An antibody Fv against a Vagococcus lutrae SH3 domain

The surface this antibody covers, on an SH3 domain-containing protein from Vagococcus lutrae, is a mix of strands and loops. The strands present methionine, leucine and aromatic side chains alongside a few charged ones, while the neighbouring loops are largely polar.

Target sequence: MPSKPETSKPQPAPSGWYAEKARFKSNQGNEPIMILDRVPNGKIIGKIYPGDKVKYDAVKHEDGYVWIRQTRSKGYGDIAIGKDNGVKRTESWGPCY

Starting antibody: VH: EVQLVESGGGLVQPGGSLRLSCAASGFTFTKYFMHWVRQAPGKGLEWVGALEPDGDTYYNSNLKSRFTISRDTSKNTVYLQMNSLRAEDTAVYYCARSGYLPDPRLLIYWGQGTLVTVSS VL: DIQMTQSPSSLSASVGDRVTITCRASESISNYLSWYQQKPGKAPKLLIYNADSLQSGVPSRFSGSGSGTDFTLTISSLQPEDFATYYCKQDYSRPRTFGQGTKVEIK

Structure prediction before any mutation:
């Protein structure tokens, strides 16, 4: 076996942050989604409400959720936008466009 | 293992006050939505209110003037303060957990309930 | 507040029967509806979320359907452990509201 195997896998979700620039619009009734300063054990720094739109520049799949990252003037705002199974998204809490 | 244990129920006269407790174990409850749901004897379920992971609260429209939800994070405990009690508040009071992230609105884990009886 | 109306209020059925319970919302709630089962003296148990998604550990004889204002819980082949009271709850809007319940009794 190679000393550092590069395993060929099914298309799992990336383990780290990857670039994606888009907008997310919350569509969870009137339920807010918490904004964390970092995934997943960061502090709650705000909320978004249904109909709110968020520009983001990175995505991460972690702990069964899809996270988006909004770069802010100081630090980040991380928001869960749905669930995944480690391979693909299984539940969406609103559109990305 | 998630556990929720309600306590503080009992007999109280109309106009009185009572504080219920929900002791949580097996998780850090400040990452989850915590709910109170009540059920009058022989009747259906009525949602009372909830505590958000950030400490904000929201209530059943008819109860918000008399009922207050609070927490003590050092004791991993949620409280329901009930004031100006009426006979119609007689019920079993359940504490339930939904998740901040896994299931923000769903009531998955429930306690056993505590009975409040409002009677002269 | 969004009112939830269940029908029927009660029903009698035999083991093996197909049972259908309906829930109507006073305004559109999209698919944000959950179903709970409650047995006497016990806390409720979540069965269905998002109208048609089965909660982990719930038998496949339970299914849900609907969107907007009209929703249905179906038990395809009633079992002895299914005699209970069933509640719908809207998850669309605060405050949360339950239906009044449907008691399923043994015939």
């Amino acid at each position: 076996m190679p000393s550092k195997p590069e395993t060929s896998k099914p298309q799992p979700a990336p383990s780290g942050w990857y670039a994606e620039k888009a907008r997310f619009k919350s569509n969870q009734g009137n339920e807010p989604i918490m904004i964390l300063d970092r995934v997943p054990n960061g502090k709650i720094i705000g909320k978004i409400y249904p109909g709110d739109k968020v520009k983001y520049d990175a995505v991460k799949h972690e702990d069964g959720y899809v996270w988006i990252r909004q770069t802010r003037s100081k630090g980040y705002g991380d928001i869960a936008i749905g669930k995944d199974n480690g391979v693909k998204r299984t539940e969406s809490w609103g559109p990305c466009y | 293992e998630v556990q929720l244990v309600e306590s503080g129920g009992g007999l109280v006269q109309p106009g009185g006050s009572l504080r219920l407790s929900c002791a949580a174990s097996g998780f850090t409850f400040t990452k989850y939505f915590m709910h109170w749901v009540r059920q009058a004897p022989g009747k259906g379920l009525e949602w009372v209110g909830a505590l958000e992971p950030d400490g904000d609260t929201y209530y059943n429209s008819n109860l918000k003037s008399r009922f207050t939800i609070s927490r003590d994070t050092s004791k991993n405990t949620v409280y329901l303060q009930m004031n100006s009690l009426r006979a119609e508040d007689t019920a079993v009071y359940y504490c339930a957990r939904s998740g901040y992230l896994p299931d923000p609105r769903l009531l998955i884990y429930w306690g056993q309930g505590t009975l409040v009886t409002v009677s002269s | 507040d969004i009112q939830m109306t269940q029908s029927p209020s009660s029903l009698s059925a035999s083991v093996g029967d197909r049972v259908t319970i309906t829930c109507r919302a006073s305004e559109s709630i999209s698919n944000y509806l959950s179903w709970y089962q409650q047995k006497p003296g016990k806390a409720p148990k979540l069965l269905i979320y998002n109208a048609d998604s089965l909660q982990s550990g719930v038998p496949s004889r339970f299914s849900g359907s609907g969107s907007g204002t009209d929703f249905t819980l179906t038990i395809s082949s009633l079992q002895p452990e299914d005699f209970a009271t069933y509640y719908c709850k809207q998850d669309y809007s605060r405050p949360r509201t339950f239906g009044q319940g449907t008691k399923v009794e043994i015939k």

Residues are numbered sequentially along each chain. Antibody residues carry VH or VL, and all others belong to the target. Every structure and effect described here is a model's prediction, plausible but never measured.

Round 1 tries VL Arg94Ser in CDR-L3, and predicted affinity decreases sharply. The arginine forms a salt bridge with target Glu31 and rests against Pro32, whereas the serine variant cannot be placed reliably on the target. Both charge and reach probably matter here. The starting design remains the running best.

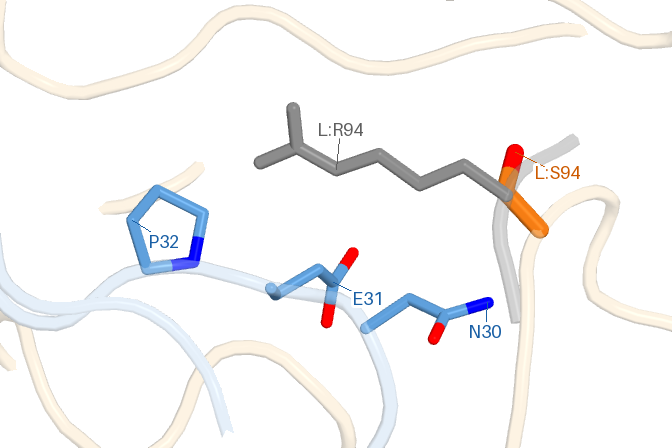
VL Arg94Ser beside Asn30, Glu31 and Pro32, with the old side chain gray, the new one orange and target residues blue. Throughout, dashed lines are the polar contacts of just the one model drawn; some don't hold up in repeat predictions, and the text doesn't count them.

Round 2 combines VH Lys31Tyr + VH Leu106Gly + VL Ser93Asn, and predicted affinity increases. In CDR-H1, the lysine only grazes Asn41 and Gly42, but the tyrosine hydrogen-bonds to the Gly42 backbone. VL Asn93 keeps the serine's packing against Asn30 and adds a hydrogen bond. VH position 106 has no lasting contact either way. The new bonds may outweigh packing lost at Gln28 and Pro32, though no substitution can be credited alone. All three carry forward.

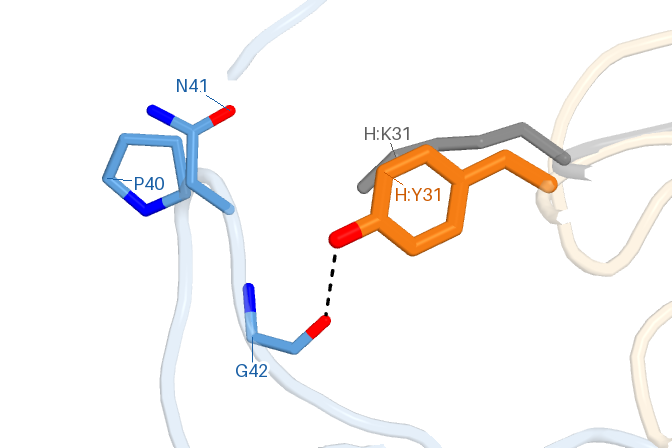
VH Lys31Tyr beside target Pro40, Asn41 and Gly42.

With VH Asp56Ser + VH Tyr100Trp + VH Arg105Leu + VL Tyr49Asp, round 3 brings a large decrease in predicted affinity. The CDR-H3 tryptophan extends the tyrosine's packing from Tyr65 to Leu36 and Trp67. However, VH Asp56 gives up its salt bridge to Lys47, and VH Arg105 its bridge to Glu91. The VL framework change removes a faint contact with Lys83. Extra packing apparently cannot make up for the lost charge pairs.

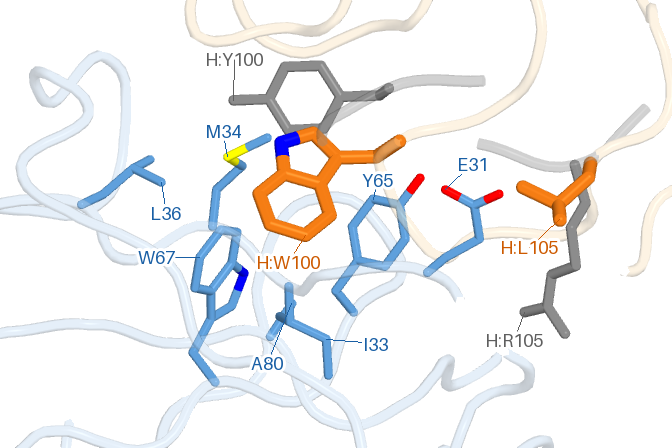
VH Tyr100Trp + VH Arg105Leu with target Glu31, Met34, Leu36, Tyr65 and Trp67.

Round 4 makes VL Asn50His in CDR-L2 and leaves predicted affinity about level. A hydrogen bond to Glu91 fades to a glancing contact, perhaps offset by new contacts elsewhere with Gln28 and Gly29. The running best keeps its asparagine.

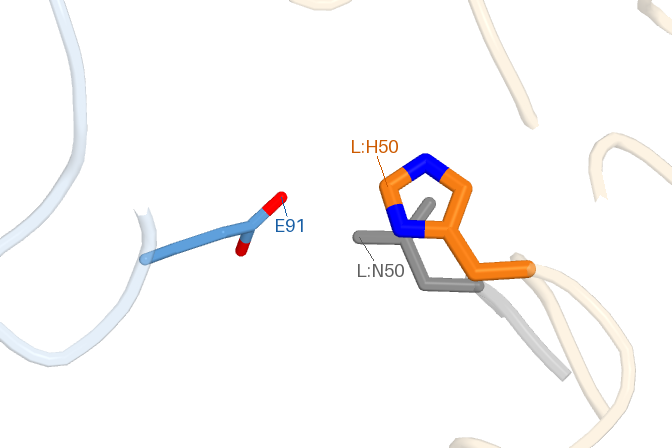
VL Asn50His beside target Glu91.

In round 5, VL Asn93His has little effect on predicted affinity. Histidine loses both the hydrogen bond and the packing at Asn30, which suggests that these are not essential to the gain in round 2. It is not adopted.

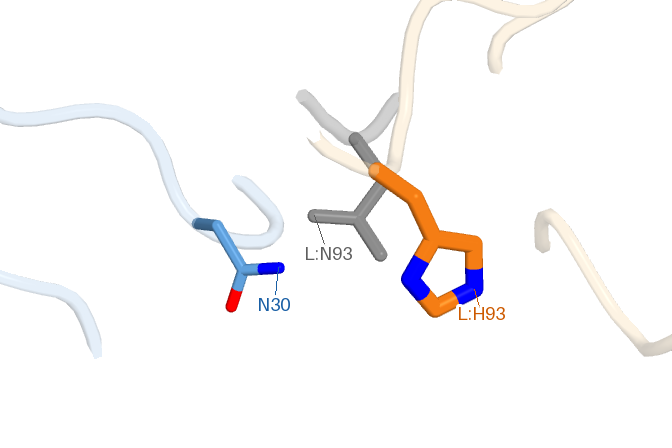
VL Asn93His beside target Asn30.

Round 6 introduces VH Tyr31Ile + VH Phe33Leu + VH Asp56Glu + VL Arg96Leu, and predicted affinity decreases steeply. In the running best, these positions supply the Gly42 hydrogen bond, packing against Met34, and salt bridges to Lys47 and Glu31. The variant has no dependable modelled complex, so the damage cannot be traced to any one change.

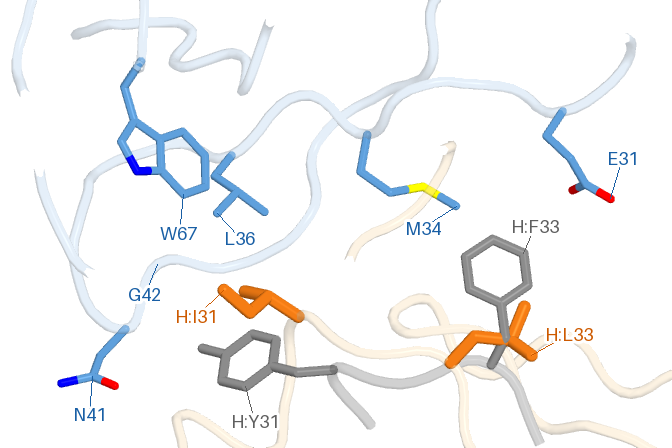
VH Tyr31Ile + VH Phe33Leu with target Glu31, Met34, Asn41 and Gly42.

After VH Asp103Trp + VL Tyr32Val + VL Asp91Thr in round 7, predicted affinity is essentially unchanged. The CDR-H3 aspartate's salt bridge to Lys83 and its packing against Tyr65 disappear. Meanwhile, the CDR-L1 valine settles against Gly29, which the threonine also brushes, and VH Phe33 and VH Tyr58 gain contacts with Glu31. Gains and losses seem to cancel, and the running best stands.

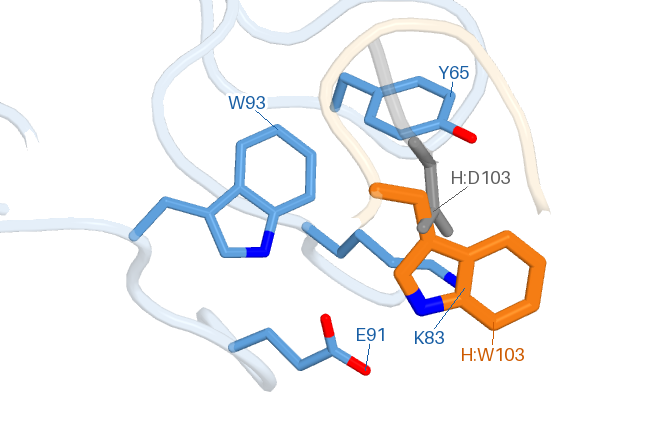
VH Asp103Trp among target Tyr65, Lys83, Glu91 and Trp93.

Round 8 tests VH Glu52Leu in CDR-H2, and predicted affinity decreases. Leucine still lies against Met34 and also reaches Pro32, but it cannot replace the glutamate's salt bridge to Lys47. Charge appears to be worth more here than added hydrophobic contact.

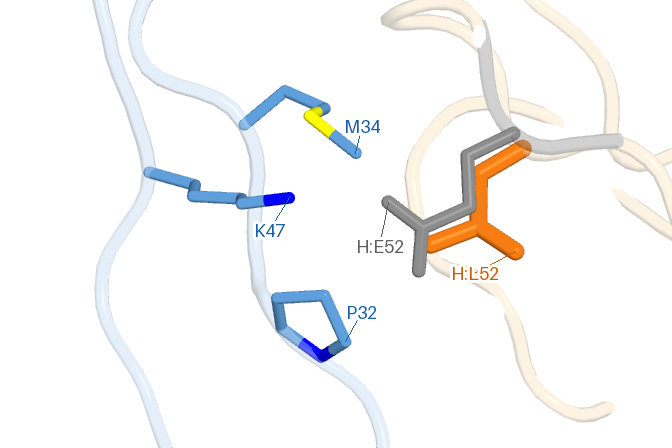
VH Glu52Leu with target Pro32, Met34 and Lys47.

Round 9, VH Leu101Ile + VH Arg105Phe + VL Ser53Asn + VL Arg94Lys, decreases predicted affinity. In CDR-H3, isoleucine keeps Met34 but trades Leu36 and Ile44 for Ile33, and phenylalanine exchanges the Glu91 salt bridge for packing against Gln28. VL Lys94 preserves the bridge to Glu31, and VL position 53 stays out of contact, so the VH changes are the likelier cause.

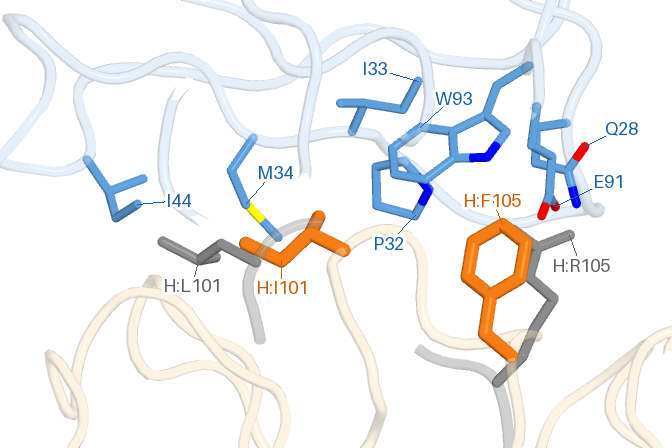
VH Leu101Ile + VH Arg105Phe with target Gln28, Ile33, Met34, Ile44 and Glu91.

Round 10 makes VH Glu52Asp, and the decrease in predicted affinity is large. Glutamate touches Met34 and pairs with Lys47, while the aspartate variant finds no convincing position on the target. The charge is the same, so the shorter side chain may fit this version of the interface poorly, but there are no contacts to confirm it.

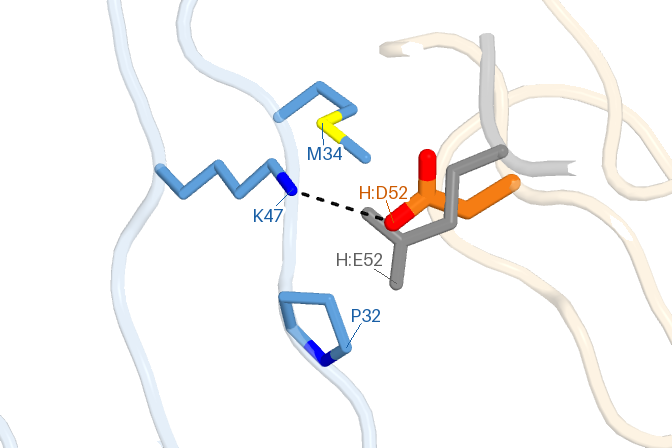
VH Glu52Asp with target Pro32, Met34 and Lys47.

In round 11, VH Phe33Glu in CDR-H1 decreases predicted affinity. A ring that leans on Met34 gives way to a negative charge near Glu31. Lost packing and repulsion between like charges probably both contribute.

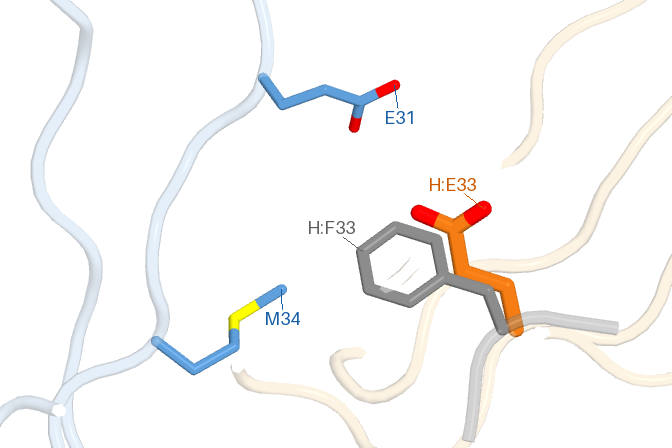
VH Phe33Glu beside target Glu31 and Met34.

Round 12 combines VH Asp54Trp + VH Tyr58Asn + VH Pro104Gln + VL Tyr92Val, and predicted affinity decreases greatly. Beforehand, VH Asp54 in CDR-H2 touches Met34 and pairs with Lys47, VH Tyr58 and VH Pro104 lie by Glu31, and VL Tyr92 holds Gly29 and Asn30. No trustworthy arrangement emerges afterwards. Replacing a small acid with a bulky ring is one plausible cause among several.

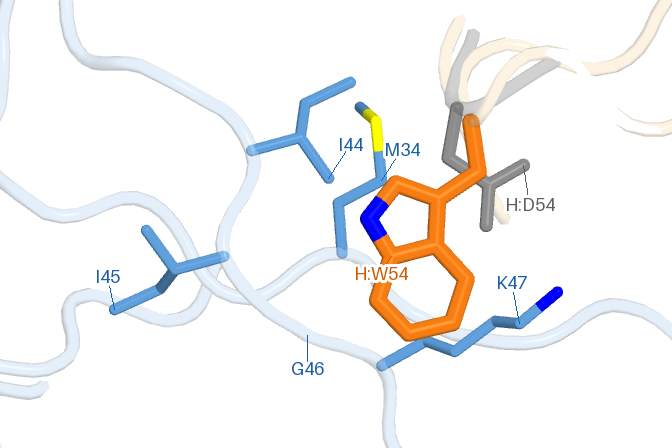
VH Asp54Trp with target Met34, Ile44 and Lys47.

With VH Glu52Asp + VH Arg105Ser + VL Asn93Gly in round 13, predicted affinity decreases sharply. The original side chains engage Lys47, Glu91 and Asn30, and the variant's placement is too uncertain to interpret. The aspartate alone has a similar effect in round 10, so this says little about the other two.

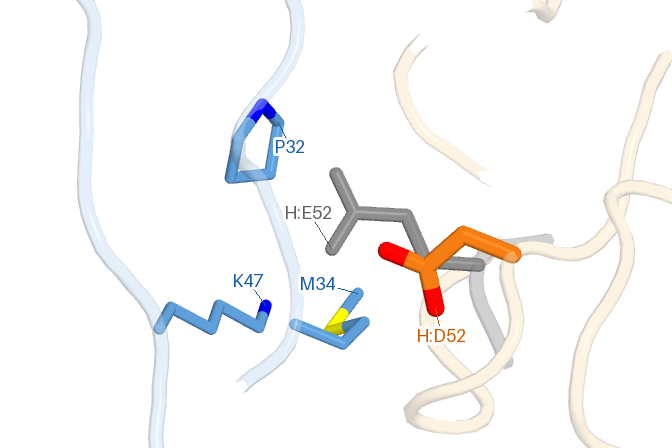
VH Glu52Asp near target Pro32, Met34 and Lys47.

Round 14 tries VH Pro104Gly + VL Ser30Lys + VL Asn31Lys + VL Asp52Asn, and predicted affinity increases. Previously idle CDR-L1 positions join the interface: VL Lys30 hydrogen-bonds to the Asn27 backbone, and VL Lys31 forms a salt bridge with Glu91. VL position 52 stays out of contact. In CDR-H3, glycine gives up the proline's packing against Glu31, while VH Tyr100 moves from Tyr65 to Met34 and VH Leu101 picks up Tyr65 and Ala80. The long lysines, a more flexible loop, or both could explain the gain. All four substitutions enter the running best.

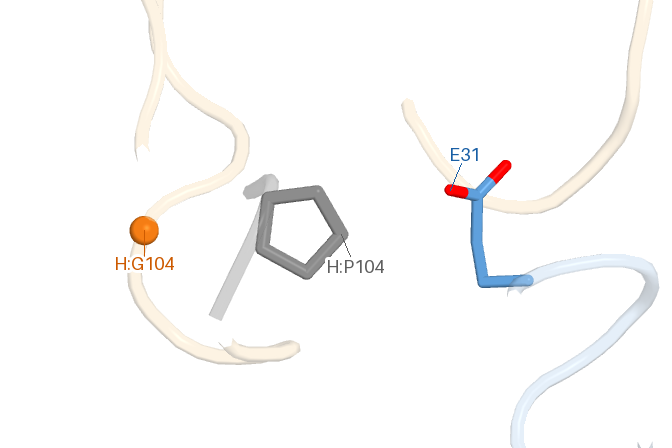
VH Pro104Gly beside target Glu31.

Round 15 applies VH Pro102Phe + VL Tyr32Val + VL Arg94Val, giving a decrease in predicted affinity. The CDR-H3 phenylalanine meets the same Gln28, Ile33 and Trp93 as the proline, but the antibody shifts on the target. The valines lose the hydrogen bond to Gln28 and the salt bridge to Glu31. As in round 1, removing the charge at VL position 94 is a likely contributor.

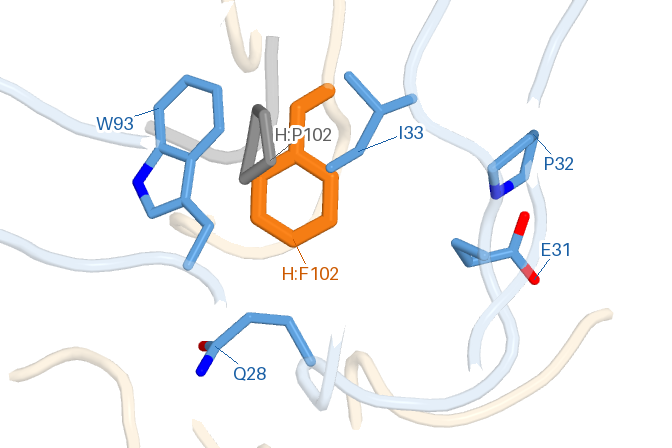
VH Pro102Phe among target Gln28, Ile33 and Trp93.

Round 16 makes VH Glu52Asp, and predicted affinity increases. Aspartate keeps the Lys47 salt bridge, while VH Asp54 regains Met34, VH Tyr58 hydrogen-bonds to target Tyr49, and VH Tyr100 reaches Leu36. Some CDR-H3 contacts with Gln28 and Ala80 are lost. Only the round 14 substitutions separate this variant from that of round 10. After those changes the glutamate no longer rests on Met34, which may be why its length is now dispensable. The aspartate is kept.

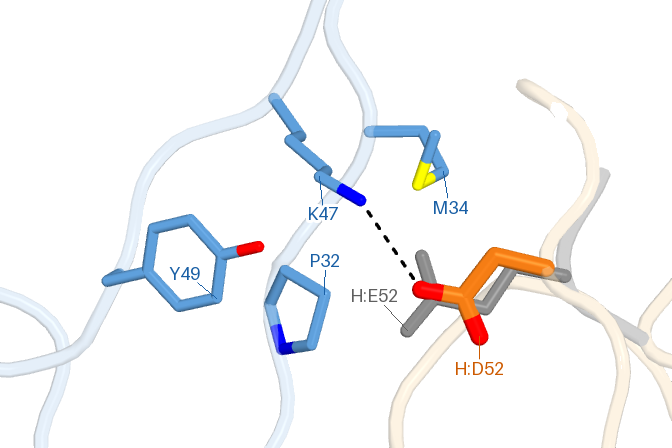
VH Glu52Asp with target Pro32, Met34, Lys47 and Tyr49.

The best design overall comes from round 16, with a large increase in predicted affinity over the start and a confidently modelled interface. It carries VH Lys31Tyr + Glu52Asp + Pro104Gly + Leu106Gly and VL Ser30Lys + Asn31Lys + Asp52Asn + Ser93Asn.

Final antibody: VH: EVQLVESGGGLVQPGGSLRLSCAASGFTFTYYFMHWVRQAPGKGLEWVGALDPDGDTYYNSNLKSRFTISRDTSKNTVYLQMNSLRAEDTAVYYCARSGYLPDGRGLIYWGQGTLVTVSS VL: DIQMTQSPSSLSASVGDRVTITCRASESIKKYLSWYQQKPGKAPKLLIYNANSLQSGVPSRFSGSGSGTDFTLTISSLQPEDFATYYCKQDYNRPRTFGQGTKVEIK

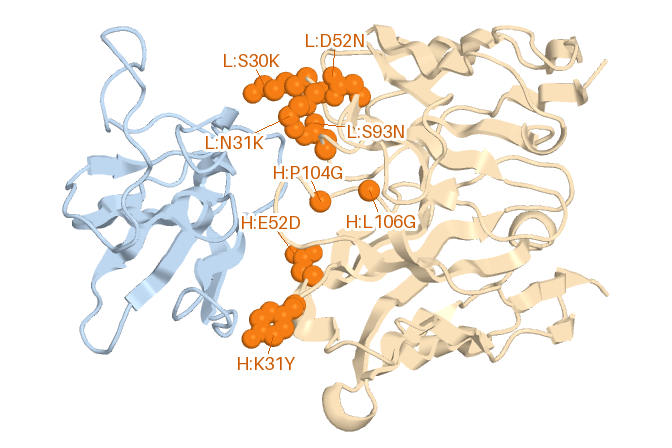
The whole final complex, with the target pale blue, the antibody pale orange and side chains that differ from the start as orange spheres.

For this target, the predictions favor matched charges around a hydrophobic patch. Lys47 is met by acidic side chains at VH positions 52, 54 and 56. Glu31 is met by positive ones, here arginines at VL positions 94 and 96 and VH position 105. VH Pro53, VH Tyr100, VH Leu101 and VH Pro102 supply nonpolar cover for Ile33, Met34, Leu36, Ile44, Tyr65 and Trp93. Around these, the favored combinations put tyrosine at VH position 31 to reach the Gly42 backbone, and lysines at VL positions 30 and 31 to reach Asn27 and Glu91. VL positions 50 and 93 are more forgiving, as is VH position 103 in the combination tried.

The predictions argue against trading the Lys47 or Glu31 salt bridges for neutral side chains, and against placing an acid at VH position 33, close to Glu31. They also caution against judging a substitution out of context: the preferred length of the acid at VH position 52 depends on the rest of the antibody.